# Recognizing a Helix-Turn-Helix Domain: An Antibody Case Study

The target is an HTH domain protein from the Terrabacteria group. Helix-turn-helix domains are best known for binding DNA. The binder is an antibody Fv, a VH paired with a VL, and each chain is numbered sequentially as shown.

Target sequence: MNVGLNKTEKKVIELLIENPSMTSIELSEKIGVTKRTIERAFKSLQEKEMIERIGSKRDVNWIVAR

Starting design, VH and VL: VH: QVQLLESGGGLVQPGRSLRLSCAASGFISNKDFMHWVRQPPGKGLEWVSGSRELIDYTVYADSVKGRFTISRDSAKNSLHLQMNSLRVEDTALYYCAKDGRSGNRSQPLRQGMDIWGQGTMVTVSS VL: AIRMTQSPSSLSASVGDRVTITCRASQSIVILLNWYQQKPGKAPNLLIYAASYLQSGVPSRFSGSGSGTDFTLTISSLQPEDFATYYCQQDYRAPDTFGGGTKVEIK

Predicted starting complex, target first:
């Protein structure tokens, strides 16, 4: 199983560890990539079981595996 | 089974340094989140620092930030805590701990600290 | 950092009693709350993770509940081996924090 993470994925994980409620828009602004790039990173990280979405539609939290 | 054993504690004067080690028996992945947690004699648990090697991530409690440095030595399968500018209030039993991990999709990805060492005592006293 | 307030700080109970310990977070931690048991001279031992999931090997008399800011650890029928200090800990947002502990003593 591929457990490698690209630079964007590593930065996403780091930011979510300190603020699980960050949105894709906020992450895109902080990292300096497009929202689409962040959304692809989310999908990739979920497939790798590195993040888990919890909470409601209005109160989404991305919990990083430890 | 992973087992953790801390060492490097001792009696030191304020302002001095100590380096704690945590030897692991069994496999520790670079994906594992590792911790230092301390407990002053007769008092409660206080989280000190955490590290995830996969993303070069380290984090510290405010009380130790700038003075303590957590690090991993994957070749020696060990975790370390460099403690500089020690203060009397740093006196505590220092534990090394590891978060649990599950390959089972039906369980939460966050599983708390399920492996702990026995601790190493640090006493800072003039 | 997220403050964790645990109550009571101590309690006295008899074998067979139902014991309830509470933990309150200064902000929502959703369900990212763990409970640990610690006996004198020993390392903490994980009891419950993610608010309500029982760690392997932990007796079913232990249960956890809550979400948001208010959480409860319950021991349905206290046993002699349950006299210990109990800690909650949030792992929602680094840096992690522990509650102040609840010492459960024999009456």

The structures here are modelled, and every effect on binding is a computed estimate of the interface, not a laboratory result.

The site combines three surfaces. One is a helical face with apolar Ile13 and Ile17 beside Lys10, Glu14 and Glu18. Another is a strand region, including Ile51, Glu52, Ile54, Asn61, Ile63 and Val64. The third is a set of loops that contributes Leu5, Pro20, Glu49, Met50, Ala65 and Arg66.

In the starting design, VH Phe33 and VH Asp99 meet target Arg66, and Asp99 forms a salt bridge with it. VL Asp96 forms another. VH Ile55 covers Lys10 and Ile13, while VH Leu109 lies against Ile51, Glu52 and Ala65. VL Tyr92 rests on Pro20, Asn61 and Ile63. Each design below is compared with the parent, meaning the best design so far.

## 1. VH Y57K + VH D99Y + VH L109M + VL A94Y

Binding to the target is assessed for the Y57K + D99Y + L109M (VH) + A94Y (VL) variant; it is predicted to bind far less strongly than the parent, which is retained. In the parent, VH Tyr57 in CDR-H2 touches Glu14 and Ile17 and hydrogen-bonds to Glu18. In CDR-H3, Asp99 pairs with Arg66, and Leu109 adds a backbone hydrogen bond to Glu52. VL Ala94 in CDR-L3 shares a backbone-to-backbone hydrogen bond with Ile17. The model cannot place the variant reliably, so its new contacts are unknown. Replacing Asp99 with uncharged tyrosine probably costs a charge pair, but the four mutations cannot be separated.

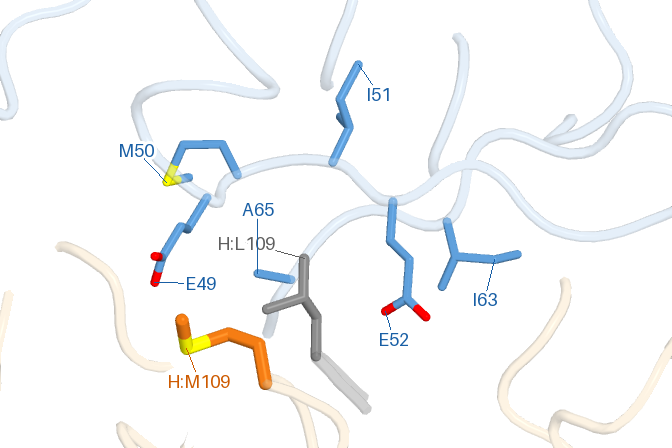
VH L109M laid onto the parent's pose, with the old side chain gray, the new one orange and target residues Glu49, Met50, Ile51, Glu52, Ile63 and Ala65 blue. The close-ups each come from a single predicted structure, whose polar contacts are dashed; the description keeps to bonds found in a majority of the models.

## 2. VH I55V + VH Q107L

According to the structural model, I55V + Q107L leaves binding to the target about unchanged, and the parent stays in place. Ile55, in CDR-H2, lies against target Lys10 and Ile13, and valine keeps both contacts. Position 107, in CDR-H3, has no lasting contact with the target before or after. Nearby, VH Leu54 gains contact with Met50. Valine is slightly smaller but equally apolar, which may be why it serves about as well here.

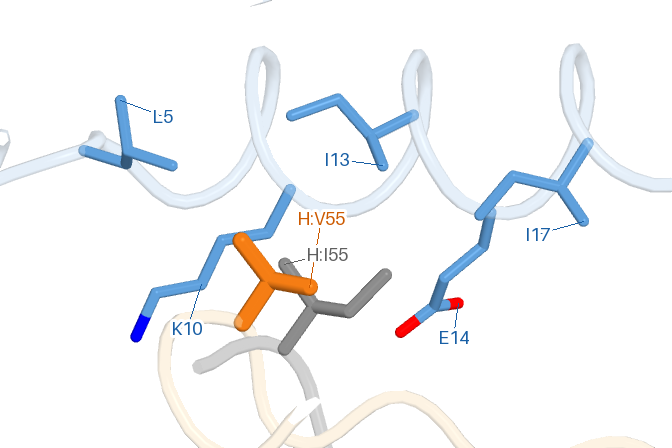
VH I55V beside target residues Leu5, Lys10, Ile13, Glu14 and Ile17.

## 3. VL L32E

Annotation for L32E in VL: predicted to be affinity-enhancing, so this design becomes the parent. Residue 32 sits in CDR-L1, where leucine rests on target Ile63. Glutamate still rests there, and VH Leu109 gains contact with Glu49. An acid against an isoleucine is not an obvious improvement, and the listed contacts do not explain the gain.

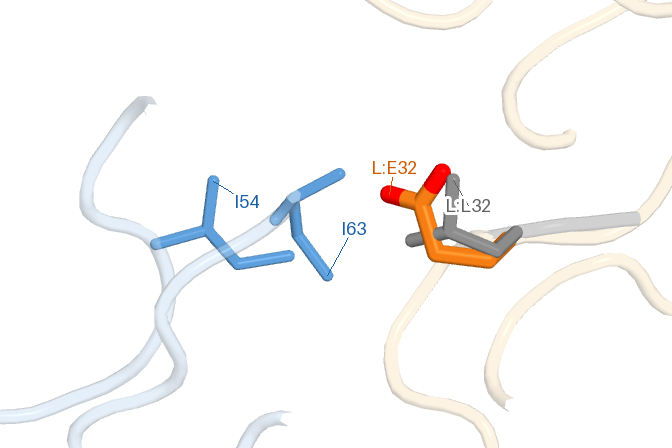
VL L32E beside target residues Ile54 and Ile63.

## 4. VL D96E

With the parent as the point of comparison, the predicted binding outcome for D96E in VL is a loss, and the mutation is not kept. Asp96, in CDR-L3, forms a salt bridge with target Arg66, and glutamate forms one too. Elsewhere, VH Arg105 loses its packing against Glu49. The charge is the same but the side chain is longer, so the loss may reflect a poorer fit around the salt bridge.

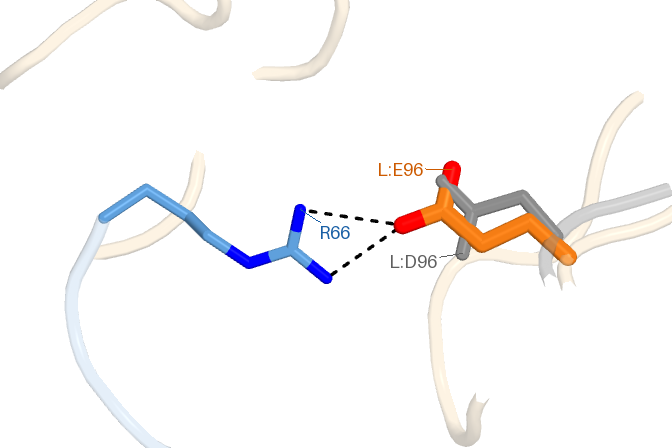
VL D96E beside target residue Arg66.

## 5. VH R52T + VH L54I

Swapped into the parent, the R52T + L54I change is predicted to improve binding to the target, and both mutations carry forward. The two residues lie in CDR-H2. Arg52 uses its side chain to hydrogen-bond to the backbone of Ala65, and Thr52 has no lasting contact in its place. Leu54 covers Leu5, whereas Ile54 covers both Leu5 and Met50. VH Lys31 also comes to rest on Met50. The added apolar contact may outweigh the lost hydrogen bond, though the pair was not tested separately.

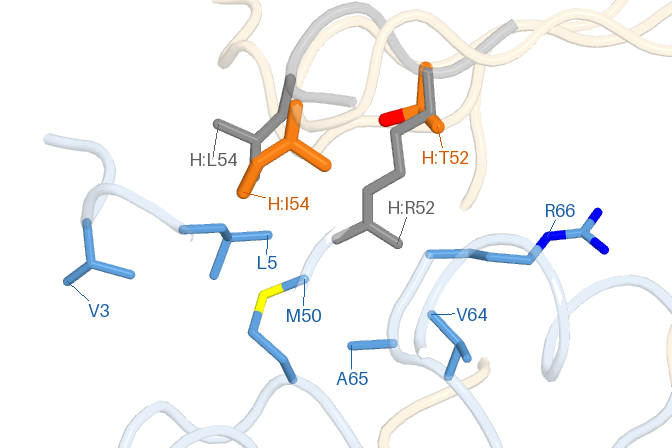
VH L54I and R52T beside target residues Val3, Leu5, Met50, Val64, Ala65 and Arg66.

## 6. VH F33L

Binding to the target is assessed for the F33L variant; in the model it binds far less strongly than the parent, which remains unchanged. Phe33, in CDR-H1, lies against target Arg66, and leucine does the same. Around it, VH Lys31 gains Val3 while VH Leu109 loses Ile51. Leucine is apolar but has no aromatic ring, and a ring is a favorable partner for arginine's positive charge. That difference is a plausible reason for the drop.

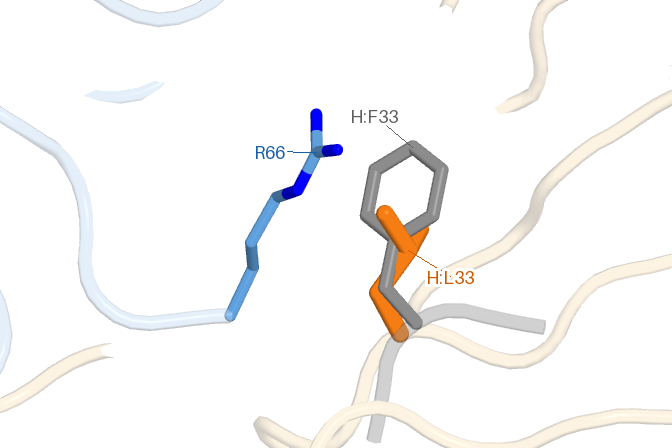
VH F33L beside target residue Arg66.

## 7. VH F27L + VH T52M + VH Q107R + VL I31T

According to the structural model, F27L + T52M + Q107R (VH) + I31T (VL) increases binding to the target, and this design becomes the parent. In CDR-H1, Leu27 gives up the contact Phe27 had with Met1. In CDR-H2, Met52 makes light contact with Ile13, Ile17, Met50, Val64, Ala65 and Arg66, where Thr52 had nothing lasting. Arg107, in CDR-H3, loses a slight touch on Glu52, and VL Thr31, in CDR-L1, keeps a slight one on Ile54.

The surroundings shift as well. The VH Arg101 side chain gains a hydrogen bond to the backbone of Ala65. VH Leu109 loses Ile51, and VL Arg93 loses its hydrogen bond to the backbone of Glu18. Methionine's longer apolar side chain may help, but none of the four can be credited alone.

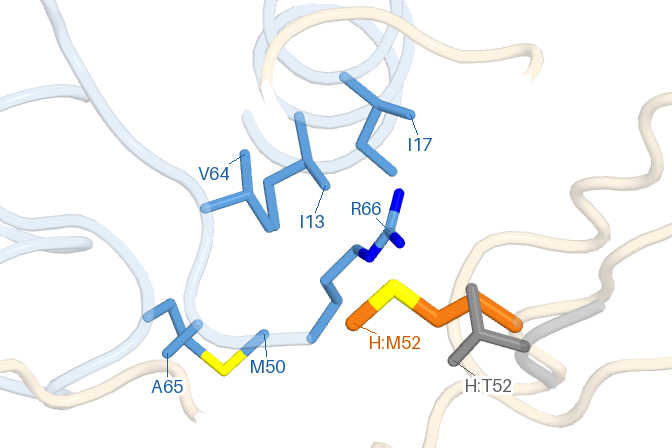
VH T52M beside target residues Ile13, Ile17, Met50, Val64, Ala65 and Arg66.

## 8. VH N30M

Annotation for N30M: predicted to be roughly affinity-neutral, so the parent is kept. Asn30, in CDR-H1, only grazes target Asn2, and methionine has no lasting contact at all. With so little contact to lose, a small effect is unsurprising.

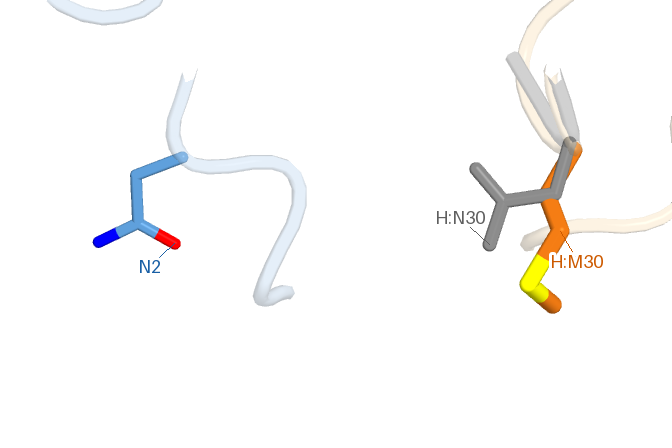
VH N30M beside target residue Asn2.

## 9. VH F33E + VH G100E + VL D91T + VL D96Q

With the parent as the point of comparison, the predicted binding outcome for F33E + G100E (VH) + D91T + D96Q (VL) is a large loss, and none of the four is kept. Glu33 stays against target Arg66 and adds a salt bridge, but VH Asp99 loses its own. VL Gln96 has only slight contact with Arg66 in place of the aspartate's salt bridge. In CDR-H3, Glu100 loses Gly100's slight touch on Arg66, while VL Thr91, in CDR-L3, keeps one.

There are gains too. VH Asn30 makes a backbone hydrogen bond to Asn2, and Met52 rests more firmly on Val64 and Arg66, although VH Arg110 loses Ile63. Overall, two salt bridges to Arg66 become one, which may contribute to the loss.

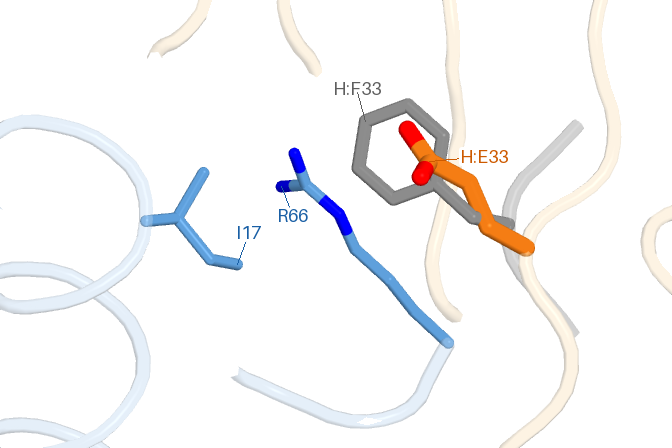
VH F33E beside target residues Ile17 and Arg66.

## 10. VH K31I

Swapped into the parent, the K31I change is predicted to make little difference to binding, and it is not carried forward. Lys31, in CDR-H1, lies on target Met50. Isoleucine keeps that contact and adds Val3. The carbon chain of lysine can cover an apolar surface much as isoleucine does, which may explain the similar result.

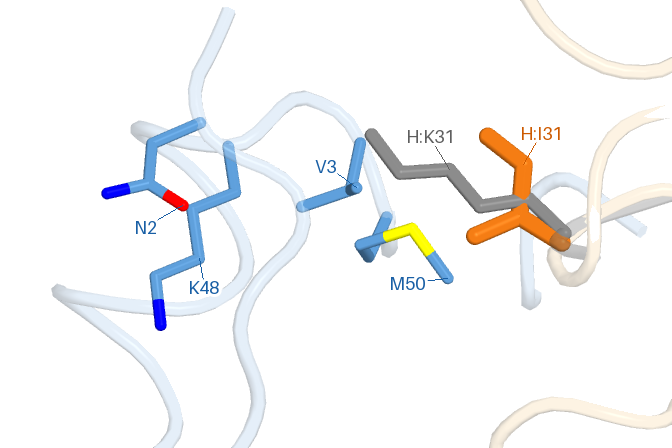
VH K31I beside target residues Asn2, Val3, Lys48 and Met50.

## 11. VH F33L + VH D99L + VH R110V + VL Y92H

Binding to the target is assessed for the F33L + D99L + R110V (VH) + Y92H (VL) variant; it is predicted to bind far less strongly than the parent, which stands. Leu33 still touches target Arg66, but Leu99 only grazes it and the salt bridge is gone. In CDR-H3, Val110 keeps Ile63 but loses Arg110's contact with Arg66 and its side-chain hydrogen bond to the backbone of Val64. VL His92, in CDR-L3, keeps Pro20 and the hydrogen bond to Asn61 but loses Ile63.

VH Arg101 also loses its hydrogen bond to Ala65. New contacts from VH Met52 and VL Ala94 to Ile17, and from VL Arg93 to Pro20, do not offset the damage. Leucine cannot replace the charge of Asp99, a likely part of the loss, and F33L was already harmful alone.

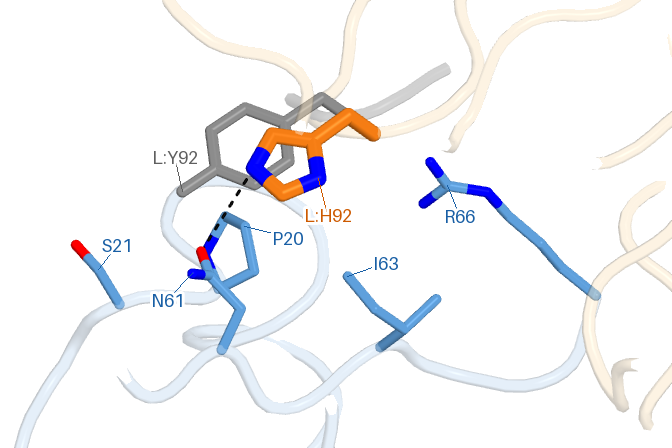
VL Y92H beside target residues Pro20, Ser21, Asn61, Ile63 and Arg66.

## 12. VH M52Y + VH R101L + VH R110V + VL Y92N

According to the structural model, M52Y + R101L + R110V (VH) + Y92N (VL) sharply decreases binding to the target, and the parent is unchanged. The parent's Met52 lightly touches several residues from Ile13 to Arg66. Arg101 covers Ala65 and hydrogen-bonds to its backbone, Arg110 does likewise with the backbone of Val64, and VL Tyr92 holds Pro20, Asn61 and Ile63. The variant's pose is too uncertain to show which contacts survive. Leucine and valine have no polar side-chain group to replace the two arginine hydrogen bonds, one possible factor among four mutations.

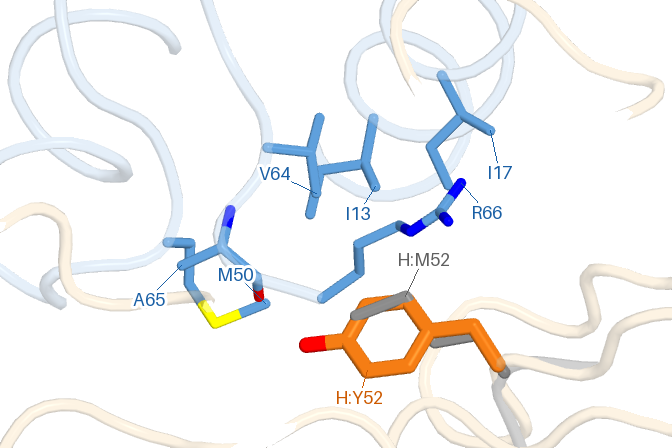
VH M52Y laid onto the parent's pose, beside target residues Ile13, Ile17, Met50, Val64, Ala65 and Arg66.

## 13. VH R110L

Annotation for R110L: predicted to be close to affinity-neutral, and the parent keeps its arginine. Arg110 touches target Ile63 and Arg66 and hydrogen-bonds to the backbone of Val64, but its positive charge sits near that of Arg66. Leucine keeps both packing contacts and gives up the hydrogen bond. VH Arg107 gains a salt bridge with Glu52, and VL Arg93 gains a hydrogen bond to the backbone of Glu18. Relief from the like charges may balance the lost hydrogen bond.

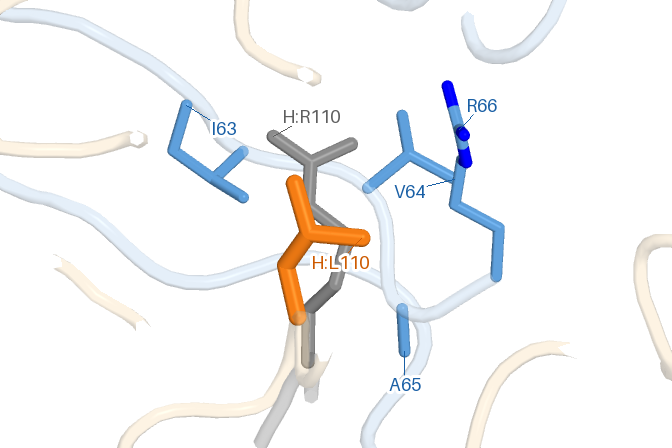
VH R110L beside target residues Ile63, Val64, Ala65 and Arg66.

## 14. VH F33M + VH L109Q + VL T31D + VL D96G

With the parent as the point of comparison, the predicted binding outcome for F33M + L109Q (VH) + T31D + D96G (VL) is a loss, and the parent remains. Met33 still lies on target Arg66. Gln109 keeps the backbone hydrogen bond to Glu52 but loses contact with Glu49 and Ala65. VL Asp31 keeps only a slight touch on Ile54, and Gly96 has no lasting contact.

Among the neighbors, VH Arg101 gains Arg66 and VL Tyr92 loses Ile63. VL Arg93 exchanges its hydrogen bond to Asn19 for one to the backbone of Glu18. Glycine has no side chain to pair with Arg66, which probably contributes, though the shares cannot be divided.

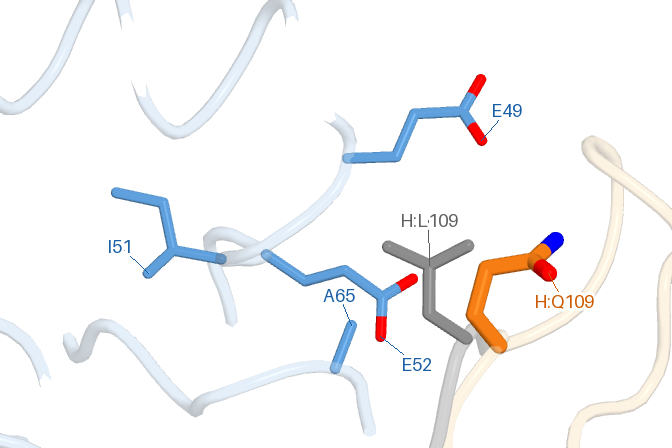
VH L109Q beside target residues Glu49, Ile51, Glu52 and Ala65.

## 15. VH R101D + VL D96E

Swapped into the parent, the R101D (VH) + D96E (VL) change is predicted to impair binding to the target, and neither mutation is kept. Arg101 covers target Ala65 and hydrogen-bonds to its backbone, whereas Asp101 makes no lasting contact. VL Glu96 preserves the salt bridge with Arg66. VH Arg107 gains a salt bridge with Glu52, and VL Arg93 a hydrogen bond to the backbone of Glu18. Aspartate's shorter side chain may fail to reach Ala65, but D96E was also unfavorable alone in an earlier parent, so the blame stays shared.

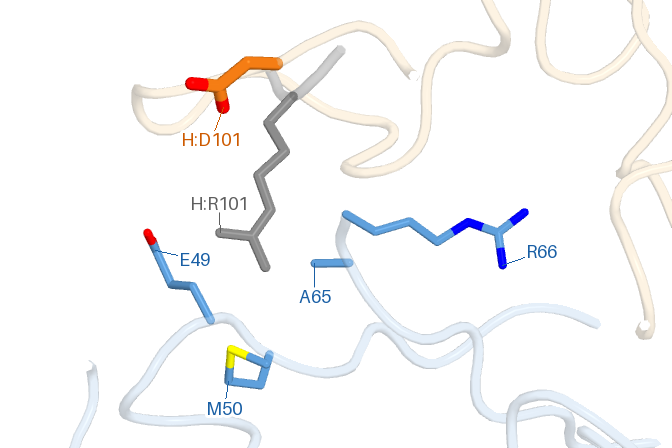
VH R101D beside target residues Glu49, Met50, Ala65 and Arg66.

## 16. VH F33I

Binding to the target is assessed for the F33I variant; it is predicted to bind less strongly than the parent, which is retained. Isoleucine still lies on target Arg66. VH Arg105 gains contact with Glu49, VH Arg107 a salt bridge with Glu52, and VL Arg93 a hydrogen bond to the backbone of Glu18. These gains do not rescue the design. As with F33L, the missing aromatic ring is a plausible cause.

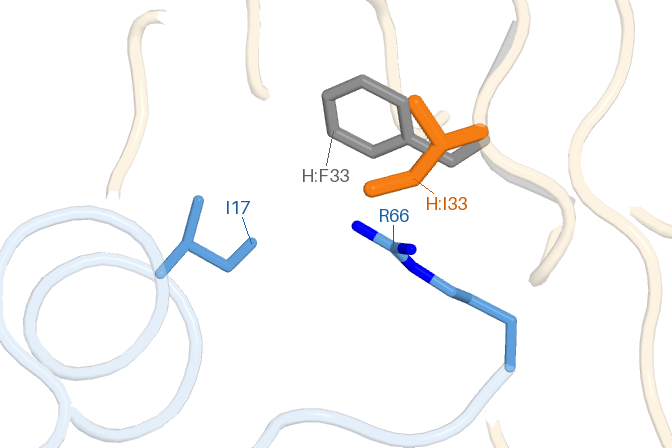
VH F33I beside target residues Ile17 and Arg66.

## The final design and what the target wants

The best design is the parent formed by L32E in VL, then R52T + L54I in VH, then F27L + T52M + Q107R in VH with I31T in VL. Position 52 therefore ends as methionine. The design is predicted to bind far more strongly than the start.

Final design, VH and VL: VH: QVQLLESGGGLVQPGRSLRLSCAASGLISNKDFMHWVRQPPGKGLEWVSGSMEIIDYTVYADSVKGRFTISRDSAKNSLHLQMNSLRVEDTALYYCAKDGRSGNRSRPLRQGMDIWGQGTMVTVSS VL: AIRMTQSPSSLSASVGDRVTITCRASQSIVTELNWYQQKPGKAPNLLIYAASYLQSGVPSRFSGSGSGTDFTLTISSLQPEDFATYYCQQDYRAPDTFGGGTKVEIK

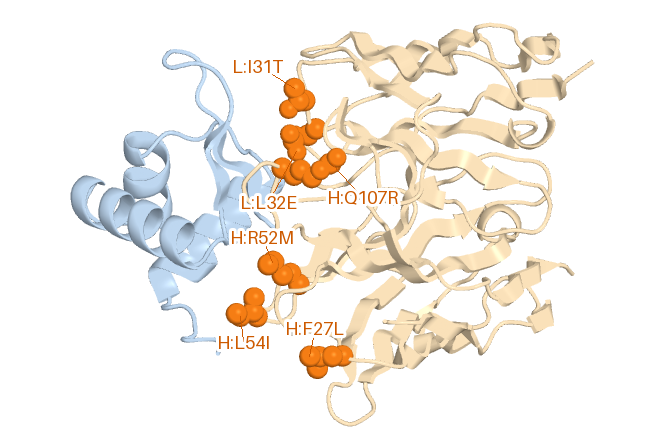
The whole final complex, with the target pale blue, the binder pale orange and the side chains that differ from the start shown as orange spheres.

The predictions favor a binder that surrounds target Arg66 with an aromatic ring and acids. VH position 33 wants phenylalanine: leucine and isoleucine are each unfavorable alone, and glutamate and methionine appear only in losing combinations. VL position 96 wants aspartate, since even glutamate, which keeps the salt bridge, is predicted to be worse. VH Asp99 also seems worth keeping, although it was replaced only alongside other mutations.

The apolar patches want apolar cover. At VH position 55, isoleucine and valine look interchangeable over Lys10 and Ile13. Isoleucine at 54 and methionine at 52 belong to improved designs, but their separate contributions are unknown. At position 31, lysine and isoleucine perform alike over Met50.

Other positions call for more caution. VL Glu32 is favored on its own, without a clear explanation from its contacts. VH position 110 tolerates leucine, so its arginine is not essential. VH Tyr57, Arg101 and Leu109, with VL Tyr92 and Ala94, were changed only within losing combinations, so keeping them is prudent rather than proven. Above all, the predictions advise against removing the ring or the acids around Arg66, and against assuming that a preserved contact means preserved binding.